# Side-chain recognition between a minibinder and a YrbI family phosphatase

The target was the YrbI family 3-deoxy-D-manno-octulosonate 8-phosphate phosphatase from Desulfurellales.

Target sequence: MIKLVIMDVDGVLTDGRIILDDNGVEYKFFDVKDGHIFHIIHGFGIKTALVSGRHSRVTKVRAEQLGVEDVYQGIHNKLVAFEQLKKKYSLSNEEIAYIGDDVIDIPPMILSGFSACPSDAHDEVKKVSDYISSFKGGRGAVRDIIEYIMKQEDLWGKMMEKYLLLDKHDIF

Starting binder: MTEEDEELVEKPGYTPEEQSEIIRIMVEEYEERKKRGDLNKEALMKKFLEVQRKVYERRLKREKEN

Computed backbone of the complex, before any changes:
Amino acid sequence: MIKLVIMDVDGVLTDGRIILDDNGVEYKFFDVKDGHIFHIIHGFGIKTALVSGRHSRVTKVRAEQLGVEDVYQGIHNKLVAFEQLKKKYSLSNEEIAYIGDDVIDIPPMILSGFSACPSDAHDEVKKVSDYISSFKGGRGAVRDIIEYIMKQEDLWGKMMEKYLLLDKHDIF
Amino acid sequence: MTEEDEELVEKPGYTPEEQSEIIRIMVEEYEERKKRGDLNKEALMKKFLEVQRKVYERRLKREKEN
């Protein structure tokens, strides 16, 4: 059962564009719809983590909004973050999902129990993905992948019962 | 994974060419193991460490010769 979802930021939560102004201020476009699904899986005790090779204050702000507990920035070898998170939470590889879009993500994707990518991921990433979303990075891929995980983990039906505020037994 | 293994994974800052080589070898290993139904994660990690060590050692040898 998946207990942790690790994901890249640029090209996964975003569309991968680097947006700078003349003062070097960096901007990122996130999908607002991701916020709901993060809070839903956190409610089932599934944790999330972000791993980025870049440093960005915007990423930290977004992680706080999403309720993400672990944020790794400036990480060029993403296996470091993968192994540290596995140790921190005492998980097996089979309990970890990894969402990536570029070749730097391949090592943790290969080692994870479930790997996924957006539709616009690198072709080599797709080769090692258990699930390829039909949506692009920053344009619905993360929500689609997390919903897929919930359906495979038999959590989708439980989510519908919980968040409709109605238990069939309590209603009748 | 030991502290020495973690240092091997983290320490060398691979060049783009070295990183491409490592990734290519690992995709080939993954695909081979998938075909025979053997995706043991410990074995895959061991292979990662072996490939990274070979690439790191070749870099050190080149640096001494320059």
């Amino acid at each position: 059962m998946i207990k942790l979802v690790i994901m890249d930021v640029d090209g996964v939560l975003t569309d991968g564009r680097i947006i700078l102004d003349d003062n070097g201020v960096e901007y990122k476009f996130f999908d607002v719809k991701d916020g709901h699904i993060f809070h839903i899986i956190h409610g089932f005790g599934i944790k999330t983590a972000l791993v980025s090779g870049r440093h960005s204050r915007v990423t930290k702000v977004r992680a706080e909004q999403l309720g993400v507990e672990d944020v790794y920035q400036g990480i060029h070898n993403k296996l470091v973050a993968f192994e540290q998170l596995k140790k921190k939470y005492s998980l097996s590889n089979e309990e970890i999902a990894y969402i990536g879009d570029d070749v730097i993500d391949i090592p943790p994707m290969i080692l994870s129990g479930f790997s996924a990518c957006p539709s616009d991921a690198h072709d080599e990433v797709k080769k090692v993905s258990d699930y390829i979303s039909s949506f692009k990075g920053g344009r619905g891929a993360v929500r689609d992948i997390i919903e897929y995980i919930m359906k495979q983990e038999d959590l989708w039906g439980k989510m519908m019962e919980k968040y409709l505020l109605l238990d069939k037994h309590d209603i009748f | 994974m030991t502290e020495e293994d973690e240092e091997l994974v983290e320490k060398p800052g691979y060049t783009p060419e070295e990183q491409s080589e490592i990734i290519r070898i690992m995709v080939e290993e993954y695909e081979e193991r998938k075909k025979r139904g053997d995706l043991n994660k410990e074995a895959l990690m061991k292979k990662f460490l072996e490939v990274q060590r070979k690439v790191y050692e070749r870099r050190l040898k080149r640096e001494k010769e320059n």

Nothing here was measured experimentally; all structures and effects on binding were computational predictions.

## The target's N77–E83 stretch and K127

According to the structural model, the first trial, V9I, increased binding to the target. In the binder's first helix, V9 had made a backbone hydrogen bond to target N77 and rested against L79. Isoleucine kept these contacts and also reached target V80, so its extra carbon probably covered more nonpolar surface. This variant became the incumbent, the design on which the next changes were made.

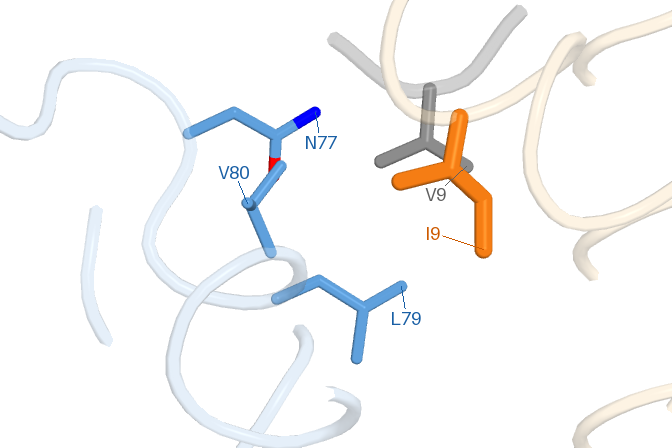
V9I, with the old side chain in gray, the new one in orange, and target N77, L79 and V80 in blue. These views use one predicted model apiece and draw its polar contacts as dashes; the text goes by what most predictions agree on, which may be fewer bonds.

With E31Y, the binder was predicted to bind less tightly than the incumbent, and the change was dropped. E31, in the second helix, had only grazed target K127, whereas tyrosine hydrogen-bonded to its backbone. Binder F48 and Q52 gained contacts too, but binder M26 and L44 lost their packing against target I110, which may have outweighed the gains.

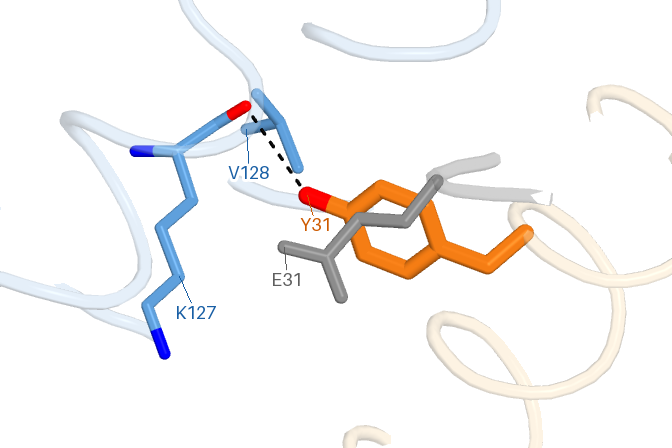
E31Y beside target K127 and V128.

The binder was next altered by M1Y. Its predicted grip loosened, and methionine stayed. In the binder's terminal loop, M1 had lain against target E83; tyrosine did the same and added a hydrogen bond to it. The contacts did not explain the loss.

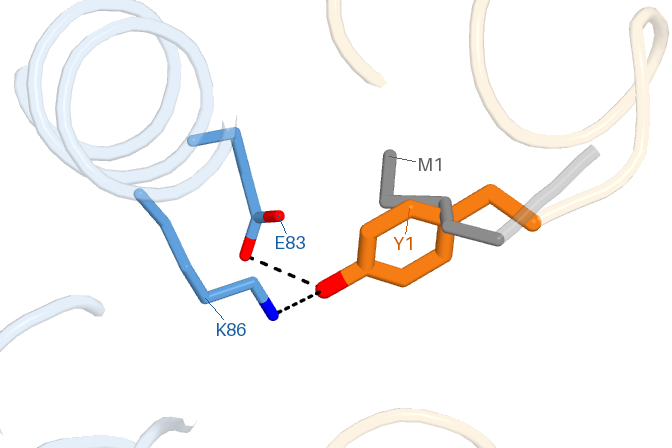
M1Y beside target E83 and K86.

## The nonpolar patch around target I106 and I110

In the model, E10I/L44F decreased binding, and neither change was kept. In the first helix, E10 had brushed target V80 and Q84, while isoleucine brushed only V80. In the third helix, phenylalanine met target I110 as L44 had. The added hydrophobic surface found no new partner, though the loss could not be assigned to either change alone.

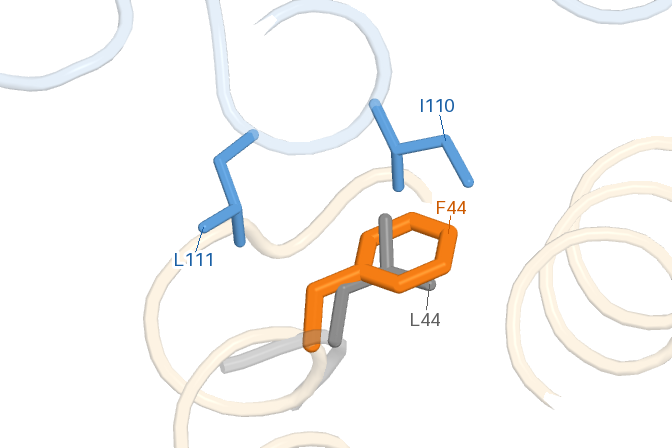
L44F beside target I110 and L111.

With V27W, the modelled binder appeared to bind far less tightly, and the incumbent stood. V27, in the second helix, had nestled against target I106 and V128. The tryptophan variant could not be placed reliably on the target, so its contacts were unknown. A plausible reading was that the indole ring was too large for a space suited to valine.

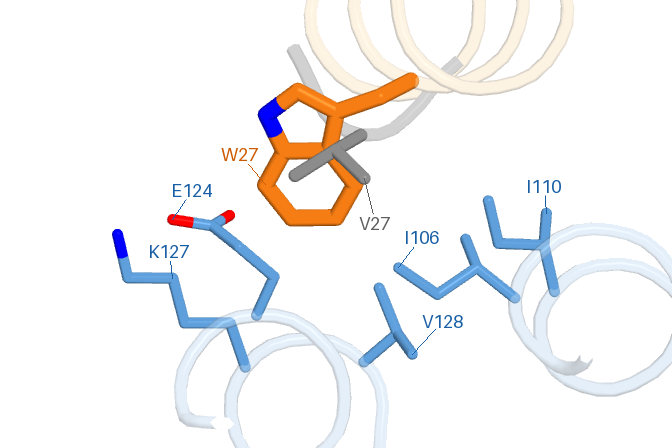
V27W with target I106, I110, E124, K127 and V128.

The binder was altered by I9V/I23Y. Its predicted grip stayed about as it was, and the incumbent was retained. Binder V9 kept the backbone bond to target N77 and touched N77 and V80, but not L79. In the second helix, I23 had contacted target I106 and P107; tyrosine kept P107 and exchanged I106 for V103 and I104. Since valine alone had been inferior at position 9, tyrosine may have compensated, but it was never tested separately.

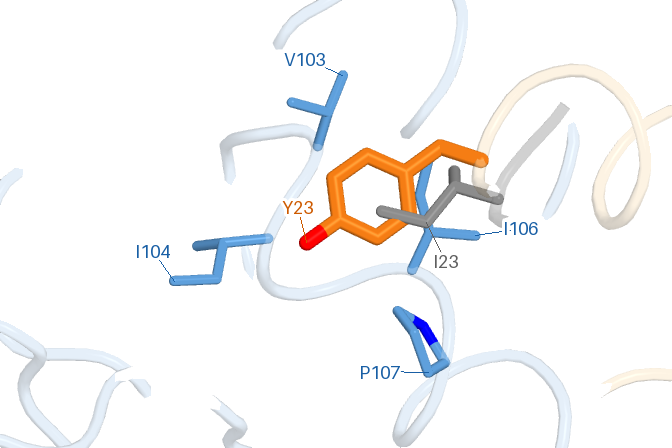
I23Y beside target V103, I104, I106 and P107.

According to the model, Y30F left binding essentially unaffected, and tyrosine was kept. Either ring at this second-helix position lay against target I110 and V128, although binder M26 lost its contact with I110 in the variant. The tyrosine hydroxyl therefore seemed to contribute little.

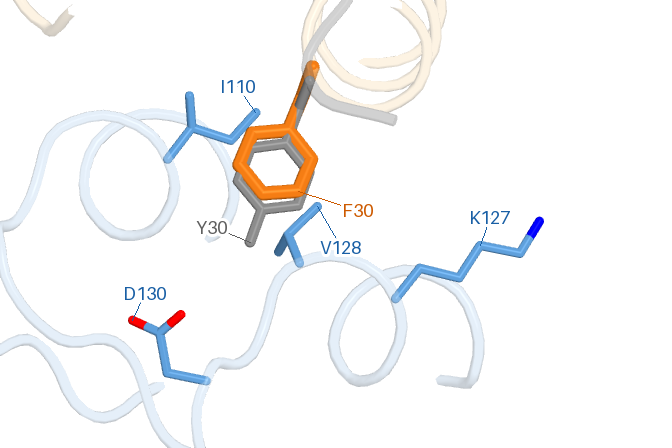
Y30F beside target I110, K127, V128 and D130.

## The binder's third helix opposite target L79

With Q52M, the binder was predicted to bind far more tightly, and this variant became the incumbent. Q52 had made no lasting contact with the target, and methionine only skimmed target L79. Meanwhile, binder F48 gained packing against target L111, and binder M26 lost target I110. A nonpolar side chain may have suited these leucine-rich surroundings better than an amide, but such modest shifts did not account for the size of the gain.

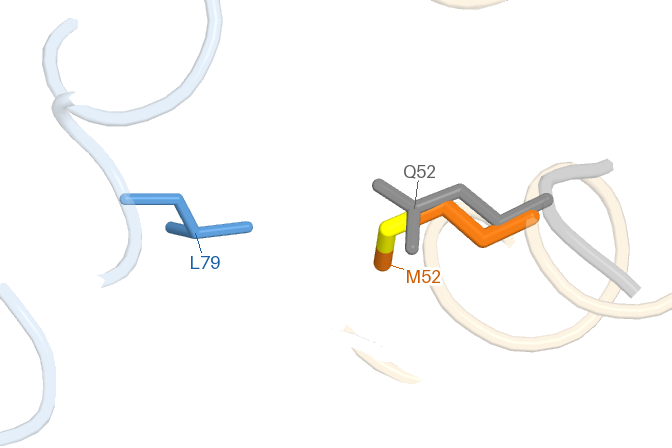
Q52M beside target L79.

The new incumbent was altered by F48W. Its computed grip loosened greatly, and the change was rejected. F48 had rested on target P107, I110 and L111. Tryptophan kept P107 and reached L79 but gave up I110 and L111, suggesting that the larger ring could not settle into the same place.

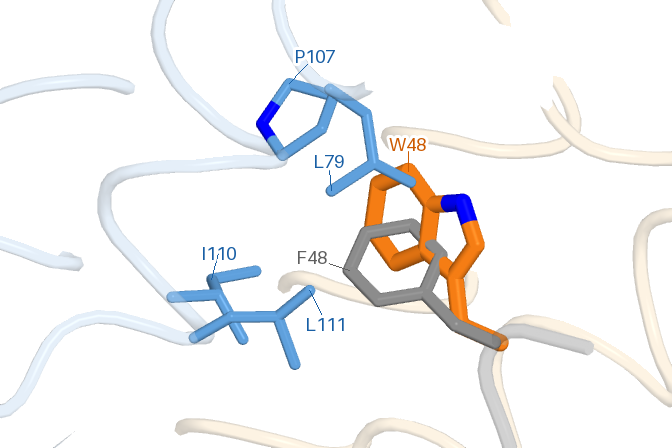
F48W beside target L79, P107, I110 and L111.

## The flanks of the patch, from target N93 to V128

In the structural model, V27F/M45H sharply decreased binding, and the pair was discarded. Binder position 27 moved from target I106 to K127 and V128. In the third helix, M45 had packed against target E83 and L111; histidine kept L111 and hydrogen-bonded to E83, K86 and N93. Binder I9 and E10 gained contacts, while binder K41 lost target N93. Excess bulk at position 27 would agree with the V27W result, but either change could have been responsible.

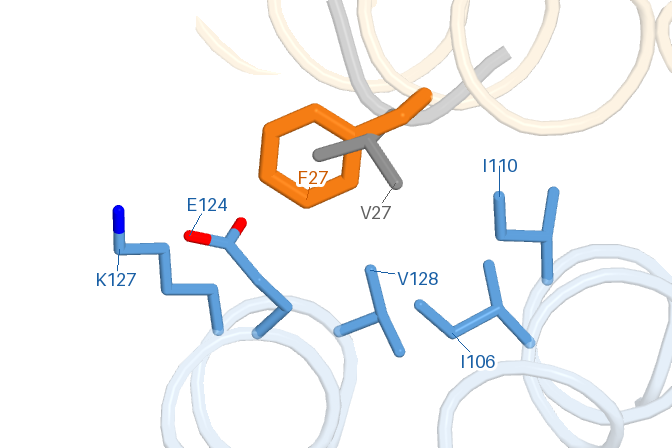
V27F beside target I106, I110, E124, K127 and V128.

With K41D, the modelled binder appeared to bind much less tightly, so lysine remained. From the third helix, K41 had lain along target N93, E94 and L111 and hydrogen-bonded to the backbone of I110 and S112. Aspartate touched only N93, with which it formed a hydrogen bond. It lacked lysine's reach and its ability to donate hydrogen bonds to backbone carbonyls, and its negative charge may also have been unwelcome near target E94.

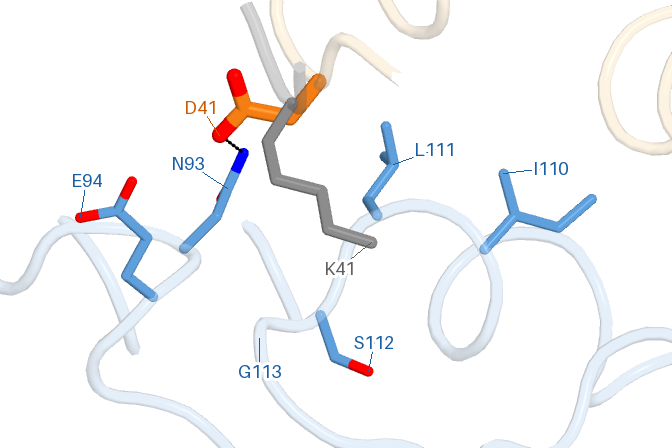
K41D beside target N93, E94, I110, L111 and S112.

The binder was altered by Y30L. Its expected grip weakened, and the change was not kept. Leucine still reached target I110 and V128, but binder V27 lost its packing against target I106. Given that phenylalanine had been tolerated, a broad aromatic ring probably seated this part of the helix better than a smaller, branched side chain.

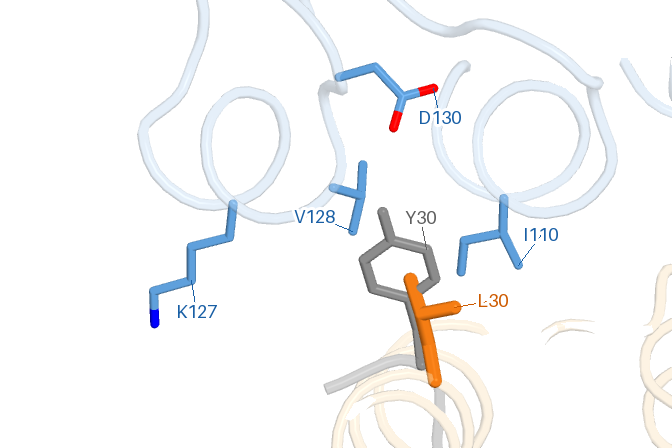
Y30L beside target I110, K127, V128 and D130.

According to the model, I23V/E31D reduced binding, leaving the incumbent in place. Each change removed one carbon from a side chain. Binder V23 still met target I106 and P107, while D31 lost the glancing contact that glutamate had made with target K127. Thinner packing or a more distant charge pair could have been the cause; the trial did not separate them.

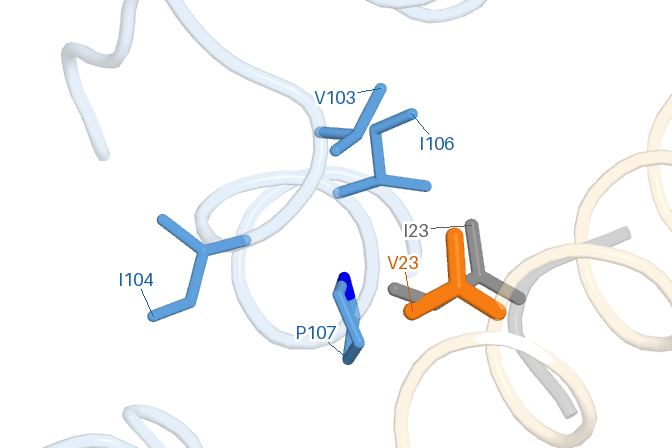
I23V beside target V103, I104, I106 and P107.

With Y30M/K41I, the binder was predicted to bind far less tightly, and both changes were dropped. No dependable arrangement of the complex emerged. The variant lacked the ring that had covered target I110 and V128, as well as the amine that had bonded to the backbone of target I110 and S112. Earlier trials suggested that both mattered, but their shares here were unknown.

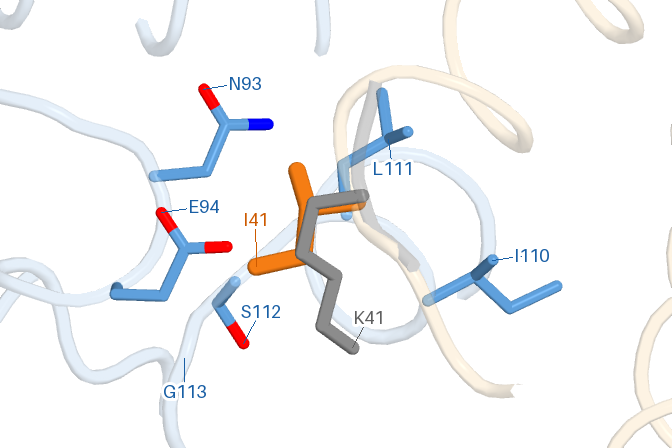
K41I laid onto the earlier design's pose, beside target N93, E94, I110, L111 and S112.

## The surface between target L111 and L79

In the model, M45N decreased binding, and methionine was retained. Binder M45 had packed against target E83 and L111, whereas asparagine came only into faint contact with these and K86. The shorter, polar side chain probably covered L111 poorly. New packing of binder I9 against target E83, and of binder M52 against target L79, did not make up the difference.

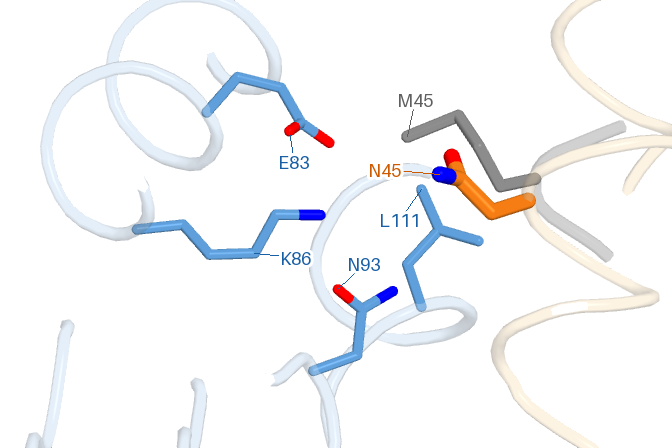
M45N beside target E83, K86, N93 and L111.

With L44W, the computed binding was much weaker, and the incumbent stood. Binder L44 had touched target I110, and tryptophan spread over P107 and L111 as well. Binder M45 gained target L79, but K41 lost its packing with target N93, and F48 with target L111. The large ring seemed to have won its contacts at its neighbours' expense.

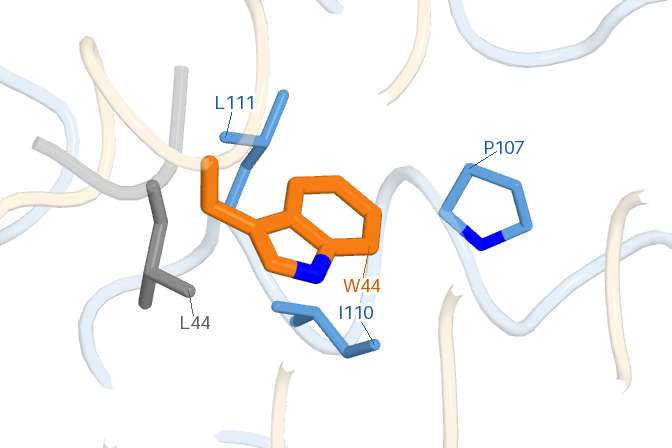
L44W beside target P107, I110 and L111.

The binder was altered by S20F/F48T. Its predicted grip tightened, and both changes passed into the incumbent. Position 20, in the second helix, made no persistent target contact as either serine or phenylalanine. Threonine gave up the packing of F48 against target P107, I110 and L111, and only grazed L79 and L111. Elsewhere, binder M26 came to rest on target I110 and L111, and binder I9 reached target E83. The smaller residue may have made room for M26, or F20 may have altered packing within the binder; neither change was tried alone.

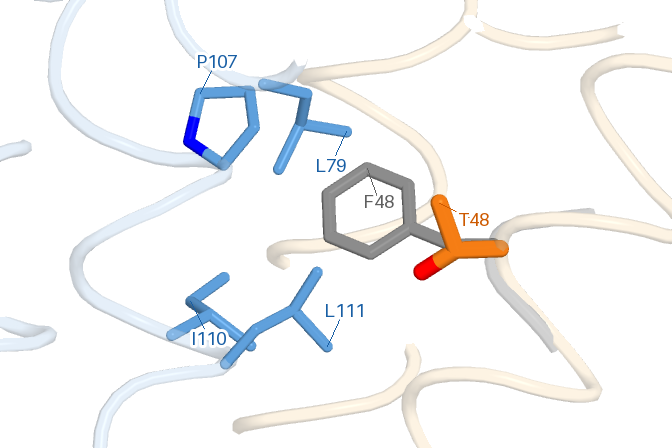
F48T beside target L79, P107, I110 and L111.

According to the structural model, I9L decreased binding, and isoleucine stayed. Leucine preserved the backbone bond to target N77 and the packing against L79 and E83, but lost V80. Binder L44 and M45 gained contacts, while binder K41 lost target E94. Since leucine and isoleucine are isomers, the difference probably lay in where the side chain branched.

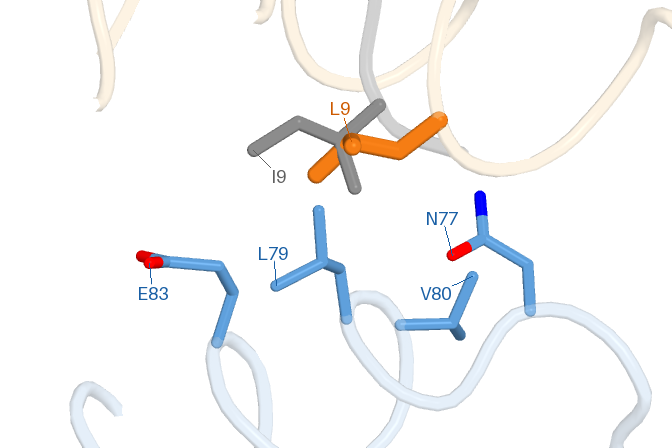
I9L beside target N77, L79, V80 and E83.

## The interface as a whole

The best design overall carried V9I/S20F/F48T/Q52M. It was predicted to bind far better than the starting binder, and its interface was modelled with confidence.

Final binder: MTEEDEELIEKPGYTPEEQFEIIRIMVEEYEERKKRGDLNKEALMKKTLEVMRKVYERRLKREKEN

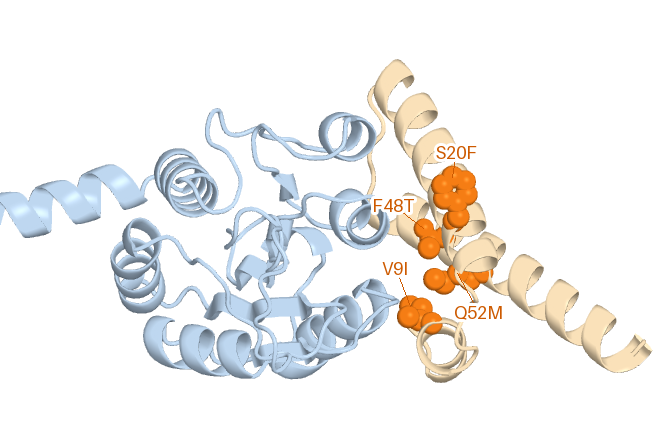
The final complex, with the target in pale blue, the binder in pale orange, and the side chains that differ from the start as orange spheres.

The predictions favored a binder that covered the target's nonpolar I106, P107, I110, L111 and V128 with closely fitting side chains. Binder I23, M26, V27, Y30, L44 and M45 supplied this cover. The preferred residues were a small hydrophobic one at position 27, an aromatic one at 30, leucine at 44 and a long, nonpolar one at 45. Position 23 seemed able to accommodate tyrosine as well as isoleucine.

Around this patch, the models favored lysine at binder position 41, bonded to the target backbone at I110 and S112, and isoleucine at position 9, against target L79, V80 and E83. Binder E6 also formed a salt bridge with target K87 in the final model, though its worth was untested. Methionine was strongly preferred to glutamine at binder position 52, and F20 with T48 was favored as a pair, despite little direct contact from any of them.

The predictions argued against tryptophan at binder positions 27, 44 and 48, against replacing K41, and against trading nonpolar packing for extra hydrogen bonds. A side chain's effect on its neighbours often appeared to matter as much as the contacts it made itself.